Scientist: This site on YecH, an uncharacterized Escherichia coli protein, mixes charged side chains with nonpolar ones and exposed backbone. How does an antibody Fv satisfy all of them at once?

The target sequence is: MDSIHGHEVLNMMIESGEQYTHASLEAAIKARFGEQARFHTCSAEGMTAGELVAFLAAKGKFIPSKDGFSTDQSKICRH

The starting design is: VH: QVQLQQSGPRLVRPSQTLSLTCAISGDSVSSTSSVWSWIRQSPSRGLEWLGRTYYQSRWYDDYAVSVKSRITVNPDTSRNQFTLQLNSVTPEDTALYYCARSSSDDDDPKFEFDYWGQGTLVTVSS VL: QSALTQPASVSGSPGQSITISCTGTSSNIGVFDDVSWYQQHPDKAPKVLLYEVSKRASGVSSRFSGSKSGNTASLTISGLQAEDQADYHCSSFDAKELLVFGGGTKLTVL

Predicted starting complex, target first:
């Protein structure tokens, strides 16, 4: 089973336009990529969907709102 | 070079709020290259990261689960400092408190602490 | 009861190599490369030695090296010197707690 880059999850969020919670994003990731999918970034390998969500949140990739969070293109190509 | 100077009371009564200040020189609290944390150390618990604040187009805060209901970390851009407030303290909050900086490279906030304050020993006792 | 397990103490003689272990879980060290090591002399703040498992902080001697395998990170100090006598702490990103530390290891140089 191939590992999926965390950027693909950010792209999924942008494409959907939805507001997420940690739980609903984890569920959406599992629905899109599979229950047993594993994820990576340049500094993490073998993450579950839940671990990826925690990692992306800690890296400032989410834009909070009243009802959850989203992301945008600036979070993918930031300096 | 970055320097962090801590201040605040050394004795706090149970149920009160612990408030500490970390003044920054050689950097800006609003620098997009920096992340500002509070860490404490005790003989029984070792080092514990408590929380952080940093600026990336907006202010972000993250807090350790163990203190999340009681902690606030606030930046103060006008005085170039950041503060810790820990509410409802008990004797278990007795510790040596440090403020610390880590970098944020390419908007990637990190947890390696390259600059530390001098430490403030806070005793929570009647 | 630290989230990461380190030996309480290790010792070595000048010129020897020693290794300090830091064992976590698949929720921290096993998955994430955000692993750091700190040296702390008495009455001083910790000083970062290594970050991202094996990268040396600015000004840190090449005698300090790091690695990980599975859920265990390791700090190796070669050419042990008297000034290496200190406490050593590991840290890791954790998916639940964000950042966790080991309990610390006291290194004695005999």
């Amino acid at each position: 089973m191939d590992s999926i880059h965390g950027h693909e999850v950010l792209n999924m969020m942008i494409e959907s336009g939805e507001q997420y919670t940690h739980a609903s994003l984890e569920a959406a990731i599992k629905a899109r990529f599979g229950e047993q999918a594993r994820f990576h970034t340049c500094s993490a390998e073998g993450m579950t969907a839940g671990e990826l969500v925690a990692f992306l949140a800690a890296k400032g990739k989410f834009i909070p709102s009243k009802d959850g969070f989203s992301t945008d293109q600036s979070k993918i190509c930031r300096h | 070079q970055v320097q962090l100077q801590q201040s605040g009371p050394r004795l706090v009564r149970p149920s009160q709020t612990l408030s500490l200040t970390c003044a920054i020189s050689g950097d800006s609290v609003s620098s997009t290259s920096s992340v500002w944390s509070w860490i404490r150390q005790s003989p029984s618990r070792g080092l514990e990261w408590l929380g952080r604040t940093y600026y990336q187009s907006r202010w972000y805060d993250d807090y350790a689960v163990s203190v999340k209901s009681r902690i606030t970390v606030n930046p103060d851009t006008s005085r170039n400092q950041f503060t810790l407030q820990l509410n409802s303290v008990t004797p278990e909050d007795t510790a040596l408190y440090y403020c610390a900086r880590s970098s944020s490279d390419d908007d990637d906030p990190k947890f390696e602490f390259d600059y530390w304050g001098q430490g403030t020993l806070v005793t929570v006792s009647s | 009861q630290s989230a990461l397990t380190q030996p309480a103490s290790v010792s070595g003689s000048p010129g020897q190599s020693i290794t300090i272990s830091c064992t976590g879980t698949s929720s921290n060290i096993g998955v994430f490369d955000d692993v750091s090591w700190y040296q702390q002399h008495p009455d001083k703040a910790p000083k970062v030695l290594l970050y991202e498992v094996s990268k040396r902080a600015s000004g840190v001697s090449s005698r300090f090296s790091g690695s990980k395998s599975g859920n265990t990170a390791s700090l190796t100090i070669s050419g042990l010197q008297a000034e290496d006598q200190a406490d050593y702490h590991c840290s890791s990103f954790d998916a639940k707690e964000l950042l966790v530390f080991g309990g610390g290891t006291k290194l004695t140089v005999l």

Colleague: Every structure and binding effect here is predicted by computation, and none is measured in a laboratory. HC and LC mark the binder's heavy and light chains, numbered sequentially rather than by an antibody scheme. Initially, LC loops lie against the target's S43 to M47 stretch and helical F55, while HC loops reach target A58 to P64. Each trial modifies the incumbent, the best design so far.

Scientist: What do HC D108W and HC P109Q do in CDR-H3?

Colleague: They give a poorer predicted binder, so the starting design stays. HC D108 trades its salt bridge with target K59 for tryptophan packing against target F55 and K59. The glutamine rests on that lysine as proline does, adding a hydrogen bond to its backbone. LC D34 also loses its salt bridge to the lysine. Losing those charge partners may outweigh the new contacts, though neither change is tested alone.

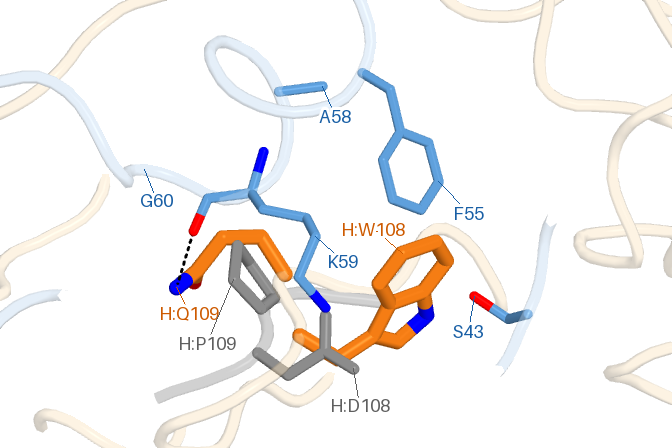
HC D108W and HC P109Q near target F55 and K59, with old side chains gray, new ones orange and target residues blue. Throughout, dashed lines are the polar contacts of just the one model drawn; the description keeps to bonds found in a majority of the models.

Scientist: How about HC Q56R in CDR-H2 with LC V31I in CDR-L1?

Colleague: That pair is predicted to be damaging and is dropped. HC position 56 only grazes target K75 either way. The isoleucine preserves valine's backbone hydrogen bond with target E45 but loses its packing against target M47, suggesting that even an extra methyl group fits awkwardly.

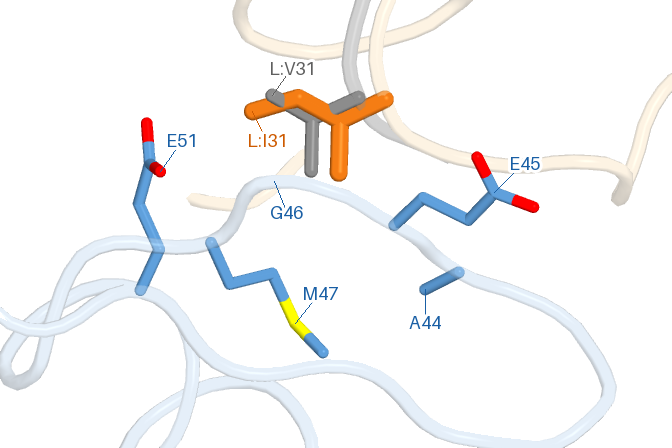
LC V31I beside target E45 and M47.

Scientist: And HC D106H with HC D107Q, in CDR-H3?

Colleague: They are predicted to be tolerated, with no clear gain, so the incumbent stands. The histidine gives up a faint contact with target R78, while the glutamine, like the aspartate before it, merely brushes the target. Neither acidic group seems central to the interface.

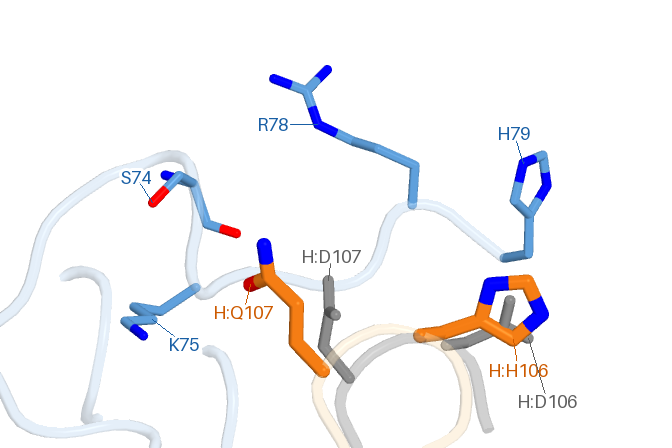
HC D106H and HC D107Q near target S74, K75 and R78.

Scientist: What happens with LC D34L in CDR-L1?

Colleague: It is a far better predicted binder and becomes the incumbent. The salt bridge with target K59 gives way to leucine packing against target S43 and F55, and LC S27 gains a hydrogen bond to target E51. Stripping water from a carboxylate is costly, so an uncharged side chain probably suits this spot beside an aromatic ring.

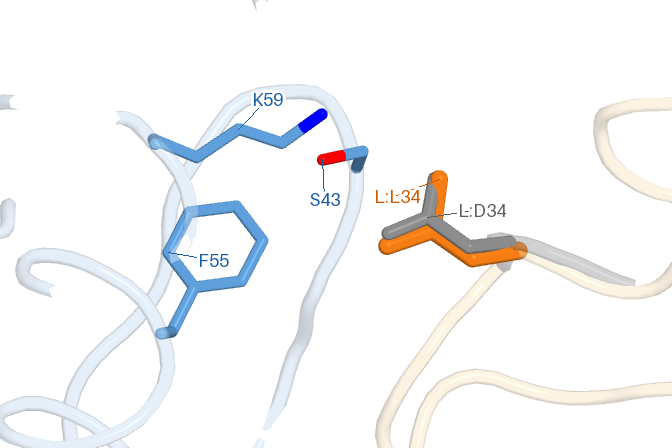
LC D34L among target S43, F55 and K59.

Scientist: What about LC V31W together with LC A95H in CDR-L3?

Colleague: The result is a far poorer predicted binder, and it is discarded. The original valine and alanine sit against target M47 and E51, respectively. With the larger rings, no reliable binding arrangement emerges. Crowding is plausible, but there are no dependable new contacts to confirm it.

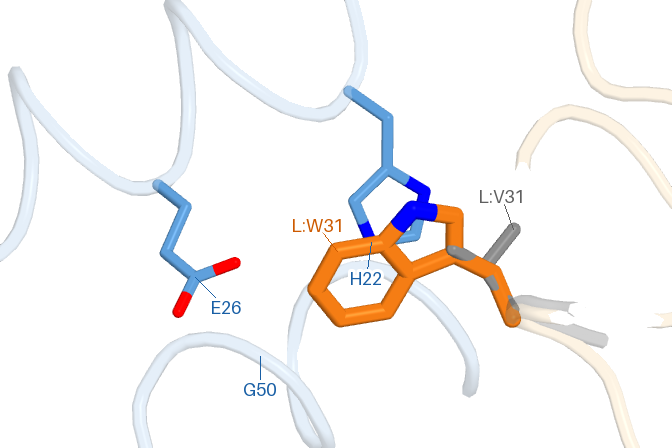
LC V31W, with the old binder overlaid on the new pose, and target H22, E26 and G50.

Scientist: How do LC D33I in CDR-L1 and LC F93Y in CDR-L3 fare?

Colleague: Together they are predicted to be severely damaging, and neither is kept. Both positions retain their contacts, the first with target S43 and the second with target F55 and A58. Elsewhere, LC V31 loses its packing against target M47, and LC S27 and LC A95 lose their hold on target E51. The loops may shift, but I cannot tell which change is responsible.

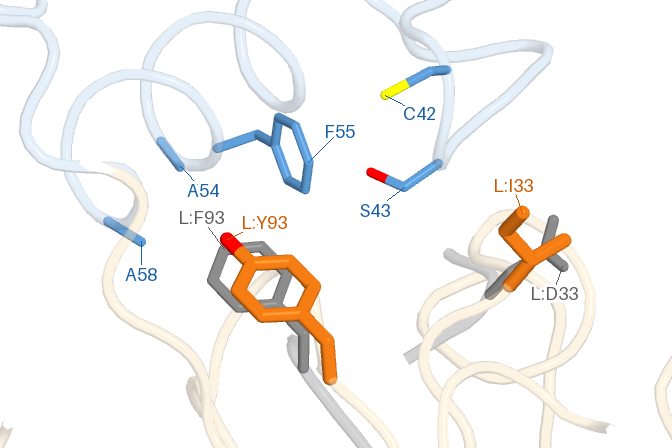
LC D33I and LC F93Y near target S43, F55 and A58.

Scientist: And LC S26H, in CDR-L1?

Colleague: This is a poorer predicted binder, so serine stays. Serine skims target E51, and histidine adds only a glancing contact with target G46. Meanwhile, LC D33 stops packing against target S43, and HC K110 approaches target K59. Repulsion between those lysines may contribute.

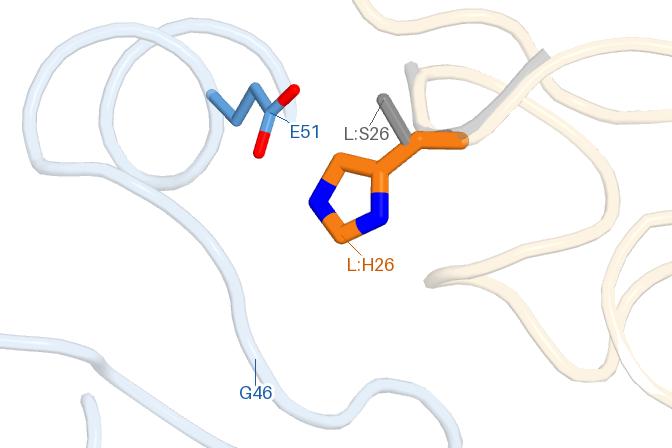
LC S26H beside target G46 and E51.

Scientist: What comes of HC R58S in CDR-H2 with HC D105G in CDR-H3?

Colleague: The combination is predicted to be damaging and is set aside. Arginine lies against target P64, which serine hardly reaches, and HC position 105 has no stable contact before or after. The LC S27 bond to target E51 and LC V31 packing against target M47 both disappear. Glycine might loosen its loop, but its effect is not isolated.

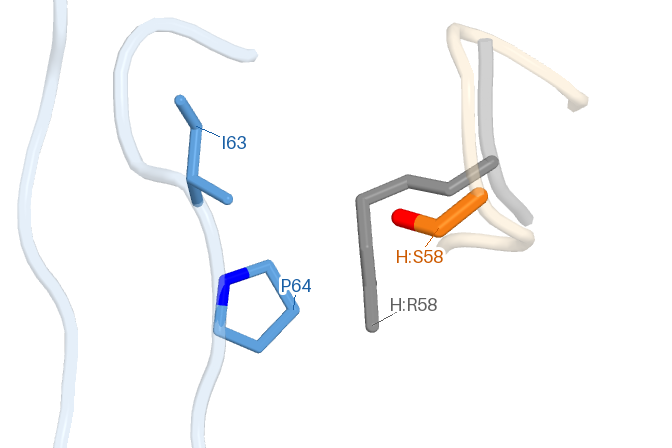
HC R58S near target I63 and P64.

Scientist: What does LC L34H do?

Colleague: It is predicted to be neutral, so leucine remains. Histidine covers the same target residues, S43 and F55, and adds a hydrogen bond to that serine. Since histidine is often uncharged, this position seems to favor packing without a negative charge, whether or not the side chain is purely nonpolar.

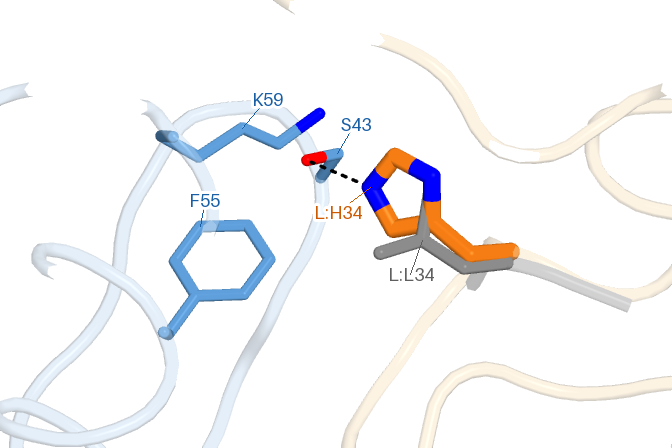
LC L34H among target S43, F55 and K59.

Scientist: How about HC T32S in CDR-H1 with LC D33Y?

Colleague: These changes are predicted to be advantageous, and both enter the incumbent. Tyrosine keeps aspartate's backbone hydrogen bond and packing with target S43, and it also leans on and hydrogen-bonds to target E45. Replacing an acid near glutamate with a hydrogen-bond donor makes chemical sense. HC position 32 has no lasting contact either way, although an indirect contribution remains possible.

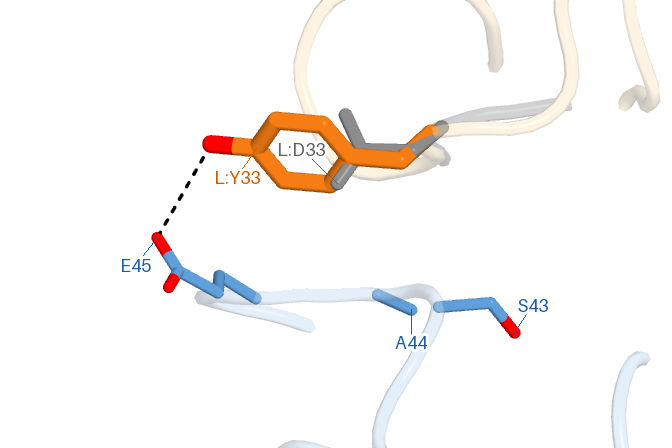
LC D33Y alongside target S43, A44 and E45.

Scientist: What if HC R58S is paired with LC V31I?

Colleague: That makes a poorer predicted binder, and the incumbent holds. Serine again barely reaches target P64, and isoleucine again forfeits packing against target M47. Hydrogen bonds to target E51, K59 and K75 also vanish. Both trials containing this isoleucine fall short, which casts suspicion on it without isolating it.

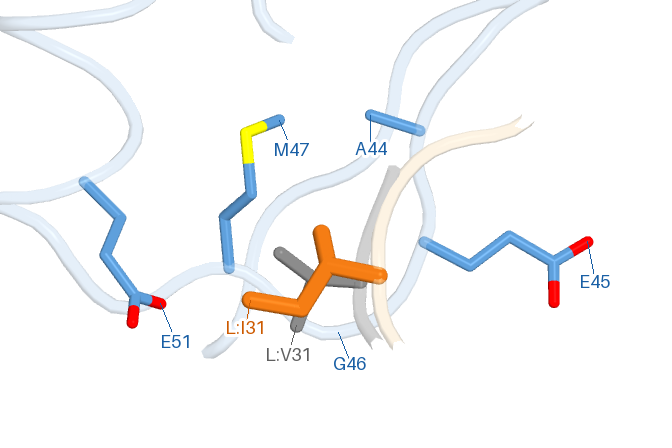
LC V31I near target E45, M47 and E51.

Scientist: And LC V31Y alone?

Colleague: It is predicted to be highly damaging, so valine stays. Tyrosine retains the contacts with target E45 and M47, adds packing against target G46 and E51, and hydrogen-bonds to target R38. Across the interface, however, HC Y60 loses its hydrogen bonds to target F62 and K75, and HC P109 loses its backbone bond to target K59. The bulky ring may gain local contacts by displacing the heavy chain.

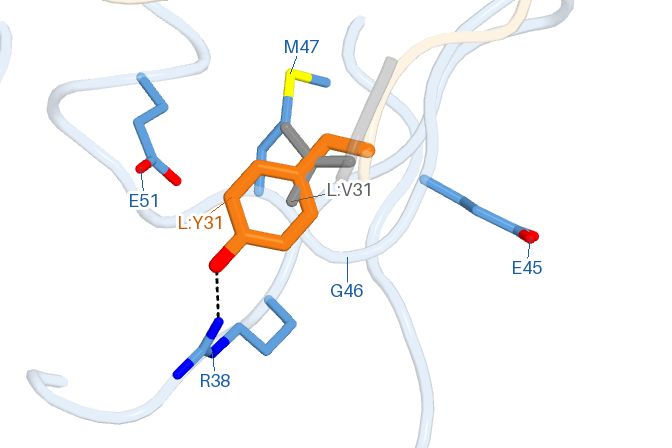
LC V31Y among target R38, E45, M47 and E51.

Scientist: What is the effect of LC S26Y?

Colleague: The design is a poorer predicted binder and is not retained. A faint contact with target E51 gives way to a hydrogen bond with the backbone of target G46. But LC S27, HC Y60 and HC P109 lose their bonds to target E51, K75 and K59, respectively. As with histidine, a ring here seems to disturb other contacts.

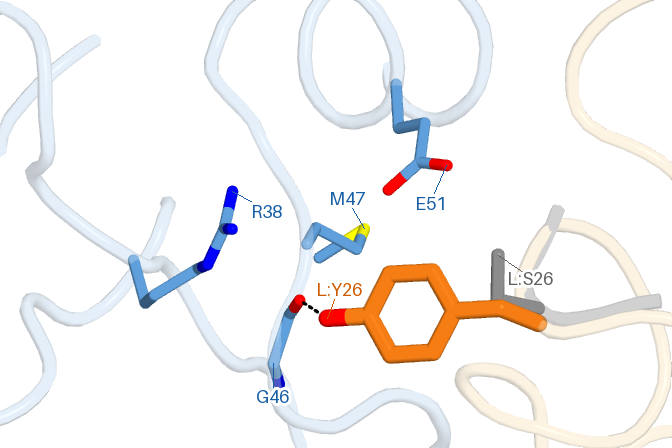
LC S26Y near target R38, G46 and E51.

Scientist: What about HC R58S with LC L98I in CDR-L3?

Colleague: This is a better predicted binder and becomes the incumbent. The changed positions do not explain why, since serine weakens the contact with target P64 and isoleucine loses leucine's light touch on target A58. Elsewhere, HC Y54 gains a hydrogen bond to the backbone of target G60, and HC F111 settles against target A58 and K59. The loops may seat more closely, but neither change earns the credit alone, and HC R58S also appears in poorer predicted binders.

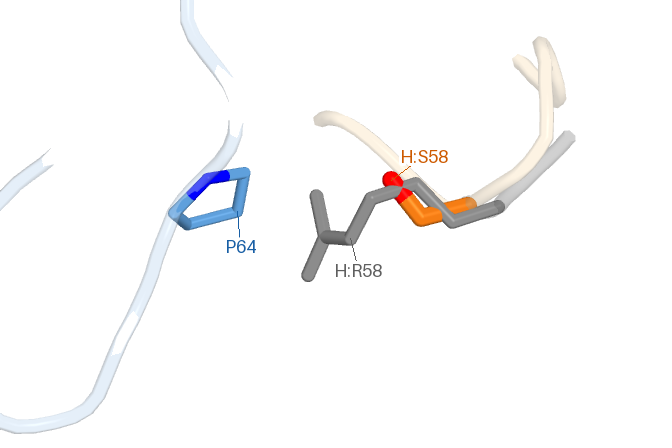
HC R58S beside target P64.

Scientist: Which design is best overall?

Colleague: The one carrying HC T32S, HC R58S, LC D33Y, LC D34L and LC L98I. It is a far better predicted binder than the start, with a confidently modelled interface.

Its sequence is: VH: QVQLQQSGPRLVRPSQTLSLTCAISGDSVSSSSSVWSWIRQSPSRGLEWLGRTYYQSSWYDDYAVSVKSRITVNPDTSRNQFTLQLNSVTPEDTALYYCARSSSDDDDPKFEFDYWGQGTLVTVSS VL: QSALTQPASVSGSPGQSITISCTGTSSNIGVFYLVSWYQQHPDKAPKVLLYEVSKRASGVSSRFSGSKSGNTASLTISGLQAEDQADYHCSSFDAKEILVFGGGTKLTVL

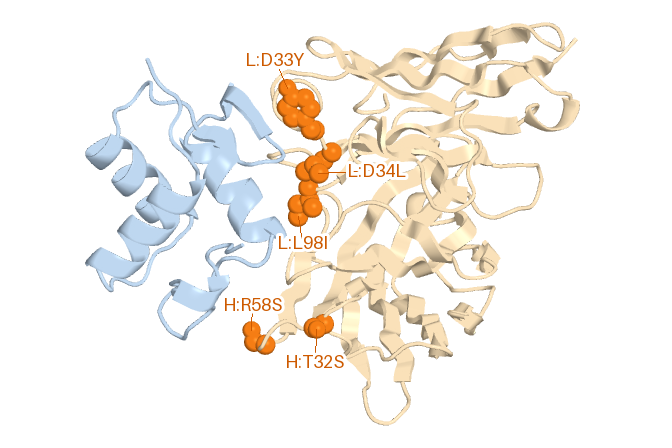
The whole final complex, with the target pale blue, the binder pale orange and side chains that differ from the start as orange spheres.

Scientist: So what does this target want from a binder?

Colleague: The predictions favor a CDR-L1 that pairs its backbone with target S43 and E45, with compact LC V31 against target M47. Around target F55, they favor aromatic LC F32 and LC F93, plus leucine or histidine rather than aspartate at LC position 34. LC Y33 and LC S27 offer hydrogen bonds to target E45 and E51.

In the favored heavy chain, HC R52, Y54 and Y60 hydrogen-bond to the target backbone, while acidic HC D108 and nonpolar HC P109 and F111 surround target K59. The predictions argue against rings at LC position 26, anything bulkier than valine at LC position 31, and new local contacts that come at the expense of hydrogen bonds across the interface.